Mutations at the interface between an antibody Fv and an XRE family transcriptional regulator

The antibody covered a largely helical surface of its target, an XRE family transcriptional regulator, where a nonpolar patch led through a short loop to a cluster of charged side chains. All structures were modelled, and every verdict on binding was a prediction drawn from them, not a measurement.

Target sequence: MELQITLEAARVMMGYSLKEAAKLFDVHHQTLANWEQDPNKMKQKYVQLIPEIYHFPTANIFFGSKDEFIRYKLHNDSFLIK

Starting design: VH: QVQLVQSGAEVKKPGASVKVSCKASGYNVDYSIINWMRQAPGQGLEWMGWILFASFFKTYADKFQGRVTFTLDTSISTAYMELSRLRSDDTAVYYCARRDVNSPDNRGLDIWGQGTLVTVSS VL: DVVMTQSPLSLPVTLGQPASISCRSSQSLVSNNGFIYLHWYLQKPGQSPQLLIYEVSNRASGVPDRFSGSGSGTDFTLKISRVEAEDVGVYYCMQSRGPTITFGQGTKLEIK

The two are predicted to dock like this:
């Protein structure tokens, strides 16, 4: 089972503020904040930078909505019991 | 108004568990990390870990790994800290505090709960 | 794991006089990008801690301008230009550079 965390969680694990992380992606901090709310808006060229900036594989980042993430967490917890 | 309200004081015996609640109101909880700290009588602040509301992701301080569990009930904007296998030196005031992760800056722990006294005695 | 060391641990001050509290970290708190996540808190008697200063030198909302913070690297200072009776309590520095948080031991400020 592959571990999934949100883009926001990955940033917080590094201890980055929005300003610091956005500087590393070379974008405005509001742009990064928008990506954390809707990861589908993050262009592929920036997604490819995630392992370098956050030291975390992109395969372990959940790029769906928050509602989808909550359902993902609940589903996986239930299946672990079976 | 932005606030964190904690559950009331608890008296426990050694070996028991305690679960402290921390209810958030007045802001969007999806943008917060809830940190847990404790303060033994006459002592300084000790960090126990944090949980991110939006993703349920959590980190525990090494000292408490294996004894502490953080959970959330998002329907009522409440975080919980459960400490198991209590000992007398776990007697402390336990605090929750938030960090707003949607702020451009790292503003530290800007809102604190009122504290919950947990007394562990025979 | 970053150790935060405060001095002095006890600080008696005459009303109206300046006060200075030192905080030292076991590692540099300066990120590779020049950011410094060092904060100061005041815990007044019988109260929860409250944020005073974030990111070294920024006063939190409602904090009087007699409070100022400075420093970089491993050495940080909180200054009170003129101590007032309401400033009594325990002052803590805190680092949040990585995912973990560390507090200093606290400095008890009291009026002599």
């Amino acid at each position: 089972m592959e571990l999934q965390i949100t883009l926001e969680a990955a940033r917080v694990m590094m201890g980055y503020s929005l300003k610091e992380a956005a500087k590393l992606f070379d974008v405005h901090h509001q742009t990064l904040a928008n990506w954390e709310q809707d990861p589908n808006k993050m262009k592929q060229k920036y997604v490819q930078l995630i392992p370098e900036i956050y030291h975390f594989p992109t395969a372990n980042i959940f790029f769906g909505s928050k509602d989808e993430f909550i359902r993902y967490k609940l589903h996986n917890d239930s299946f672990l019991i079976k | 108004q932005v606030q964190l309200v904690q559950s009331g004081a608890e008296v426990k015996k050694p070996g028991a568990s305690v679960k402290v609640s921390c209810k958030a109101s007045g802001y969007n909880v999806d943008y917060s990390i809830i940190n847990w700290m404790r303060q033994a009588p006459g002592q300084g602040l000790e960090w126990m870990g944090w949980i991110l509301f939006a993703s349920f992701f959590k980190t525990y301080a090494d000292k408490f790994q294996g004894r502490v569990t953080f959970t959330l009930d998002t329907s009522i904007s409440t975080a919980y800290m459960e400490l198991s296998r209590l000992r007398s030196d776990d007697t402390a005031v336990y605090y929750c505090a938030r960090r707003d992760v949607n702020s451009p800056d790292n503003r530290g722990l800007d809102i604190w709960g009122q504290g919950t006294l947990v007394t562990v005695s025979s | 794991d970053v150790v935060m060391t405060q001095s002095p641990l006890s600080l008696p001050v005459t009303l109206g006089q300046p006060a200075s509290i030192s905080c030292r970290s076991s590692q540099s708190l300066v990120s590779n990008n020049g950011f410094i996540y060092l904060h100061w808190y005041l815990q007044k008697p019988g109260q929860s801690p409250q944020l005073l200063i974030y990111e070294v030198s920024n006063r939190a909302s409602g904090v009087p301008d007699r409070f100022s913070g400075s420093g970089s690297g491993t050495d940080f200072t909180l200054k009170i230009s003129r101590v007032e009776a309401e400033d009594v309590g325990v002052y803590y520095c805190m680092q949040s550079r990585g995912p973990t948080i560390t507090f200093g031991q606290g400095t008890k400020l009291e009026i002599k």

Numbering ran sequentially along each chain. Antibody residues are marked VH or VL, and unmarked residues belong to the target. At the start, VH Ile33, VH Trp50 and VH Val101 surrounded Val12, while VH Leu52 and VH Phe57 covered Ala9. VH Pro104 and VH Asp105 met Lys19, and the first VL binding loop gathered around Glu20. Each round modified the template, meaning the best design so far.

In round 1, VH L52V/S103V was predicted to be harmful. VH Leu52 had rested against Ala9, whereas the shorter valine only grazed Glu8 and Val12. VH position 103 stayed marginal to Leu18, so lost nonpolar cover over Ala9 seemed the likelier cause.

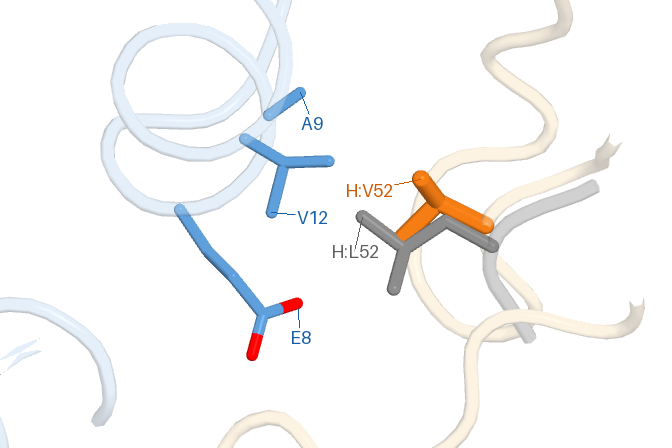
VH L52V near Glu8, Ala9 and Val12, with the old side chain gray, the new one orange and target residues blue. In every panel, a dashed line is a polar contact in that particular model; the discussion ignores those that don't recur across predictions.

Round 2 introduced VH L52R/F56D, predicted to be severely harmful. The variant could not be placed reliably, leaving its contacts unknown. VH Phe56 had only skimmed Ile70 and Lys73, but arginine replaced the leucine covering Ala9, where a long, charged side chain plausibly fitted poorly.

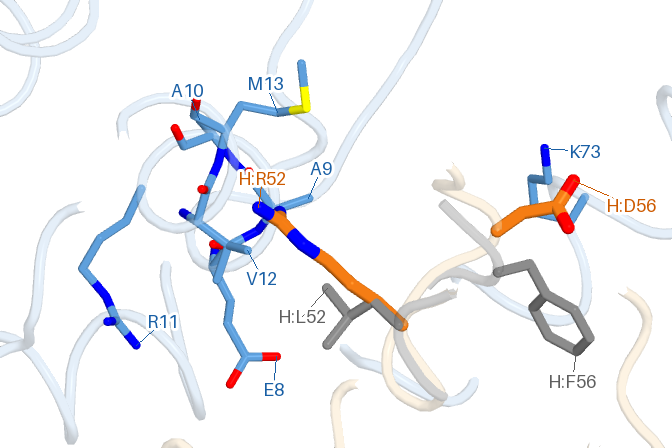
VH L52R/F56D laid onto the template's pose, with target residues Glu8 through Met13 and Lys73.

VH S103I with VL N33S, in round 3, was predicted to be helpful and became the template. VL Ser33 kept the asparagine's hydrogen bond to Glu20 and the backbone hydrogen bond with Lys23, but no longer reached Leu24. VH Ile103 still hardly met Leu18, and VH Asp105 lost its packing against Lys19. These contacts did not explain the gain.

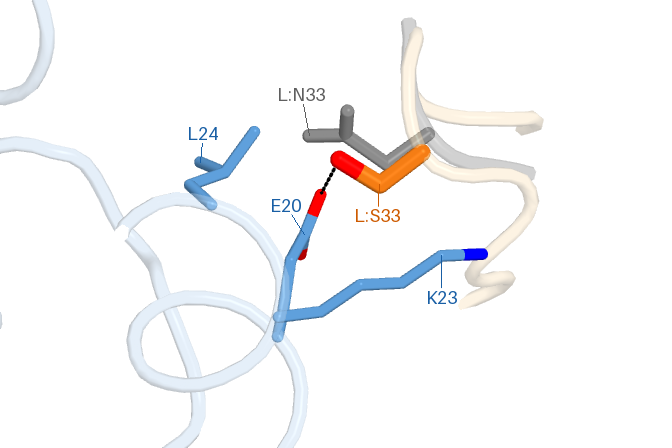
VL N33S beside Glu20, Lys23 and Leu24.

Round 4 combined VH Y31K with VL S33N/Y37V and was predicted to be very harmful. VL Tyr37 had hydrogen-bonded to Glu20 and to both the side chain and backbone of Ser17, which valine could not do. VH Lys31 abandoned Gln37, while the restored VL Asn33 regained Leu24. Losing the VL tyrosine's polar network probably contributed, although its effect was not isolated.

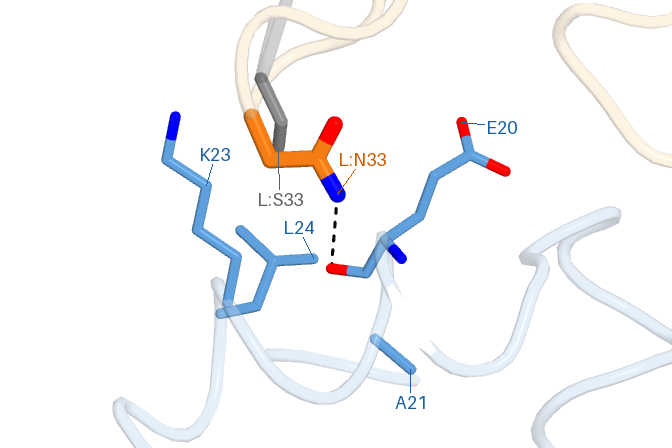
VL S33N with Glu20, Ala21, Lys23 and Leu24.

A strongly harmful effect was also predicted for VL Y37L/P99S in round 5. Leucine leaned on Glu20 but supplied none of the tyrosine's hydrogen bonds, and serine gave up the proline's contact with Met13. VH Ser55 also lost Thr6 and Phe69, suggesting a disturbance that spread across the interface.

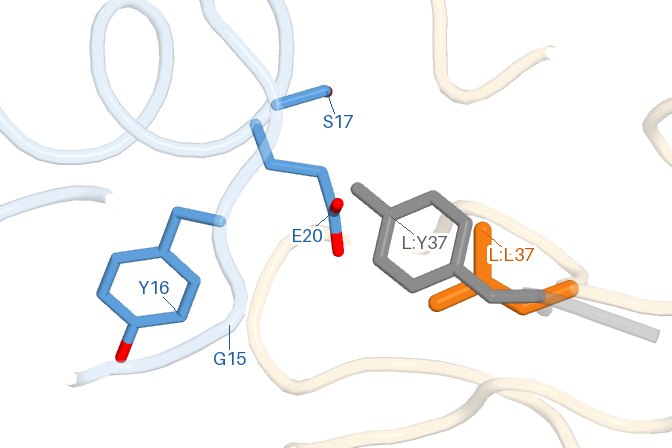
VL Y37L near Gly15, Tyr16, Ser17 and Glu20.

In round 6, VH I103S/P104D was predicted to be highly harmful, and no dependable pose emerged. VH Pro104 had nestled against Lys19 and His29 while making a main-chain hydrogen bond with Lys19. Since the starting design had accommodated VH Ser103, suspicion fell on removing the proline, whose ring may have held the loop in shape.

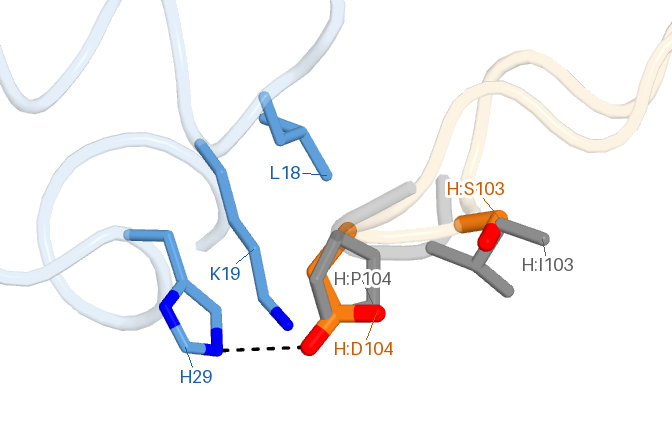
VH I103S/P104D with Leu18, Lys19 and His29.

VH V101D/P104S, in round 7, was likewise predicted to be very harmful, with the binding geometry left uncertain. Besides the proline, it removed a valine that had lain against Glu8 and Val12. In the same position, aspartate would face a like charge and a nonpolar side chain, both probably unfavorable.

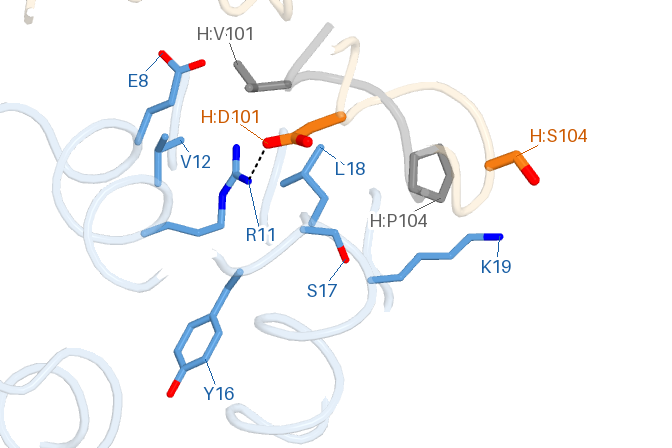
VH V101D/P104S with Glu8, Arg11, Val12 and Tyr16 through Lys19.

For round 8, the prediction was that VH R99Q/N106L would be severely harmful. Glutamine removed a positive charge near Arg11 and made no lasting contact, while leucine pressed more closely on Ser17 than asparagine had. Both looked reasonable locally. VH Val101 lost its contact with Glu8, but the size of the penalty remained unexplained.

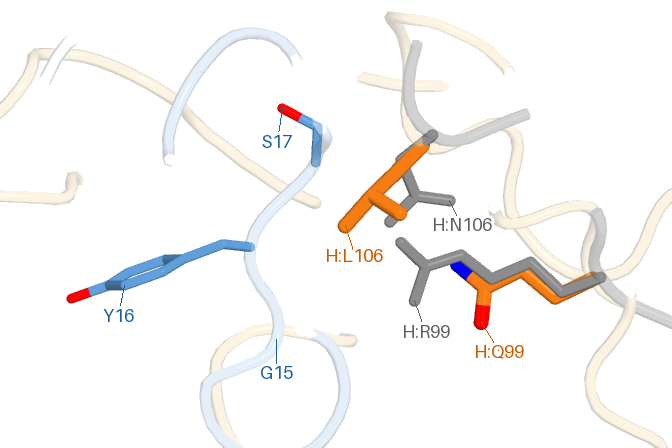
VH R99Q/N106L beside Gly15, Tyr16 and Ser17.

Round 9 joined VH K58T/P104S to VL Y37L, a combination predicted to be highly harmful. No trustworthy arrangement of the complex was found. VH Lys58 had lacked a stable partner, so the more plausible causes were losing the proline at Lys19 and the tyrosine linking Ser17 and Glu20.

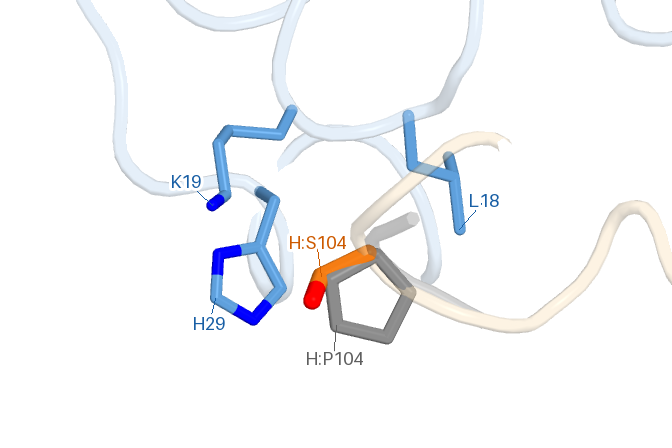
VH P104S near Leu18, Lys19 and His29.

In round 10, VH S55D with VL Y37N was predicted to be harmless but no better, and the template stayed. Aspartate kept the serine's packing on Thr6 and Phe69 and added hydrogen bonds to the side chain and backbone of Thr6. VL Asn37 lost Ser17 but, unlike valine or leucine, still hydrogen-bonded to Glu20. That retained bond, the gains at Thr6 and a new bond from VL Asn32 to Tyr16 may have offset the loss.

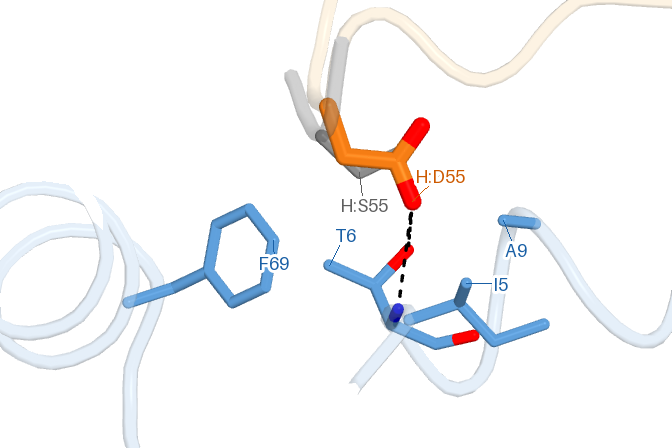
VH S55D with Ile5, Thr6, Ala9 and Phe69.

Round 11 brought VH Y31H/N102R, which was predicted to be helpful and was carried forward. VH Asn102 had merely brushed the target, whereas the longer, positive arginine formed a salt bridge with Glu8 and a hydrogen bond to Gln37. VH His31 relinquished the tyrosine's packing on Gln37. The new charge pairing offered a plausible explanation, though the two mutations were not separated.

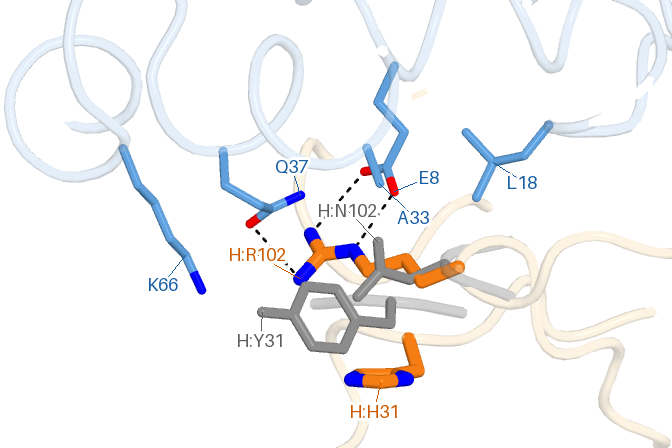
VH Y31H/N102R with Glu8, Leu18, Ala33, Gln37 and Lys66.

VH I33L/I103S with VL A60F, in round 12, was predicted to be harmless, with too little change to replace the template. Leucine covered Val12 as isoleucine had, VH position 103 remained peripheral, and VL Phe60 did not engage the target. VH Arg102 lost its salt bridge, perhaps balanced by its new bond to the Ala33 backbone and another from VH His31 to Glu8.

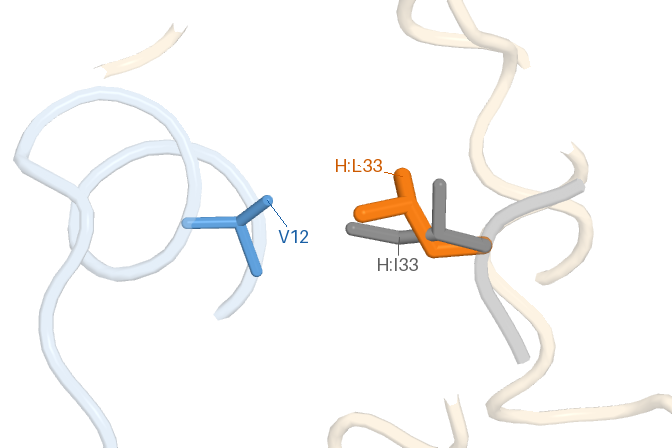
VH I33L next to Val12.

Round 13 paired VH I33L with VL S31R/S96N, and this set, predicted to be helpful, became the template. VL Ser31 had offered Glu20 a hydrogen bond. Arginine instead formed a salt bridge with it, lay against Tyr16 and hydrogen-bonded to the Met14 backbone. Elsewhere, VH Arg99 gained a bond to the Tyr16 backbone. VH Leu33 still covered Val12 and VL Asn96 scarcely reached Gly15, so the new arginine's reach and charge were a likely, but unisolated, source of the gain.

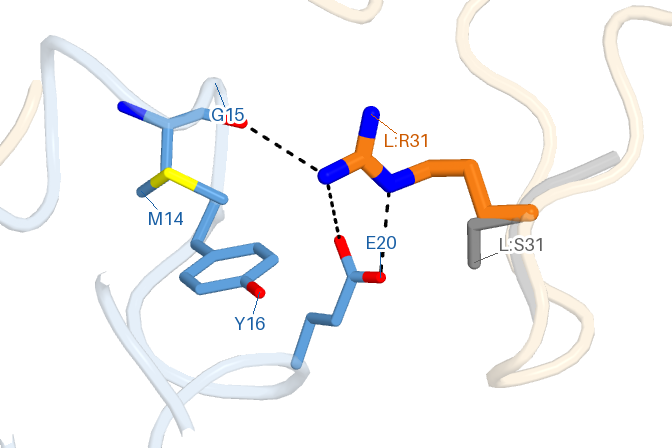
VL S31R with Met14, Gly15, Tyr16 and Glu20.

In round 14, VH D30K/L52Y with VL R31F was predicted to be harmful. Charge reversal removed the salt bridge between VH Asp30 and Lys66, and phenylalanine kept none of the contacts of VL Arg31. VH Tyr52 retained Ala9, hydrogen-bonded to Glu8 and reached Val12, although VH Trp50 lost its hold there. The forfeited charge pairs may have outweighed these additions.

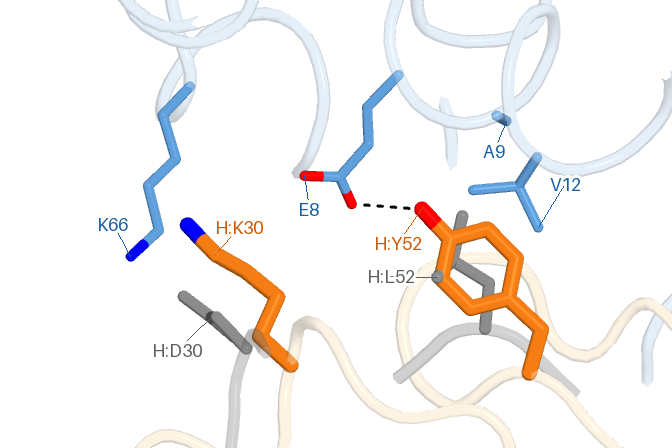
VH D30K/L52Y with Glu8, Ala9, Val12 and Lys66.

VH D105Q with VL P99M, in round 15, was predicted to be essentially neutral and was not retained. Glutamine gave up the salt bridge to Lys19, while methionine settled against Met13, which the proline by then only grazed. A nonpolar gain may have cancelled an electrostatic loss.

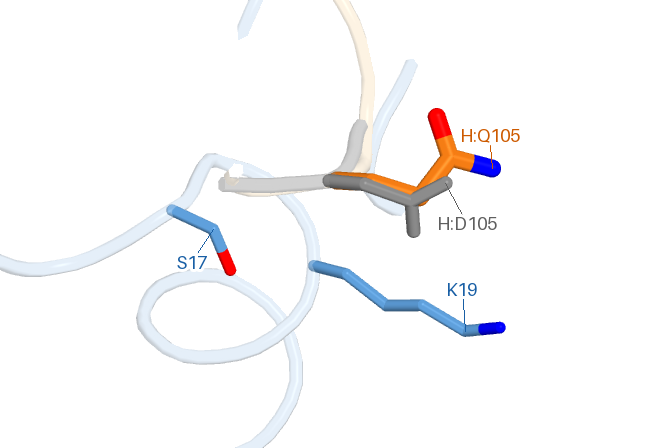
VH D105Q beside Ser17 and Lys19.

Round 16 tested VH K58R with VL R97Y, predicted to be harmless without improving on the template. The VH mutation lost a faint contact with Leu80, and VL Tyr97 remained as loosely associated with Met14 and Gly15 as arginine had been. Both positions appeared peripheral.

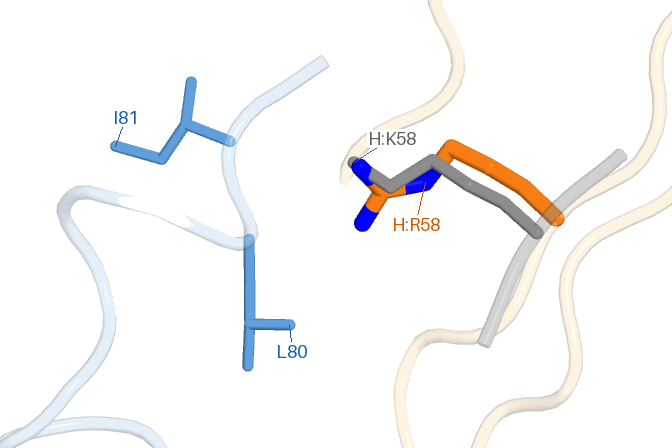
VH K58R near Leu80 and Ile81.

The best design was therefore that of round 13, carrying VH Y31H/I33L/N102R/S103I and VL S31R/N33S/S96N. It was predicted to bind far better than the start.

Final design: VH: QVQLVQSGAEVKKPGASVKVSCKASGYNVDHSLINWMRQAPGQGLEWMGWILFASFFKTYADKFQGRVTFTLDTSISTAYMELSRLRSDDTAVYYCARRDVRIPDNRGLDIWGQGTLVTVSS VL: DVVMTQSPLSLPVTLGQPASISCRSSQSLVRNSGFIYLHWYLQKPGQSPQLLIYEVSNRASGVPDRFSGSGSGTDFTLKISRVEAEDVGVYYCMQNRGPTITFGQGTKLEIK

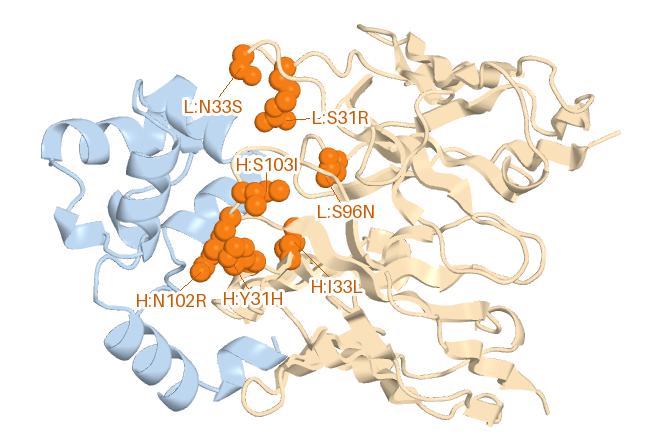
The final complex, with the target pale blue, the binder pale orange and side chains differing from the start as orange spheres.

Overall, the predictions favored a nonpolar center flanked by complementary charges. Ile5, Ala9, Val12 and Met13 were covered by VH Leu33, VH Trp50, VH Leu52, VH Phe57 and VH Val101. Around them, the preferred design offered arginines at VH 102 and VL 31 to Glu8 and Glu20, and aspartates at VH 30 and VH 105 to Lys66 and Lys19, although the Lys19 pairing appeared replaceable. The predictions also favored keeping proline at VH 104 and a hydrogen-bonding side chain at VL 37, where tyrosine reached both Ser17 and Glu20. With the caution that mutations always came in combination, they argued against charge at VH 52 or VH 101, replacement of the VH 104 proline, and purely nonpolar side chains at VL 31 or VL 37.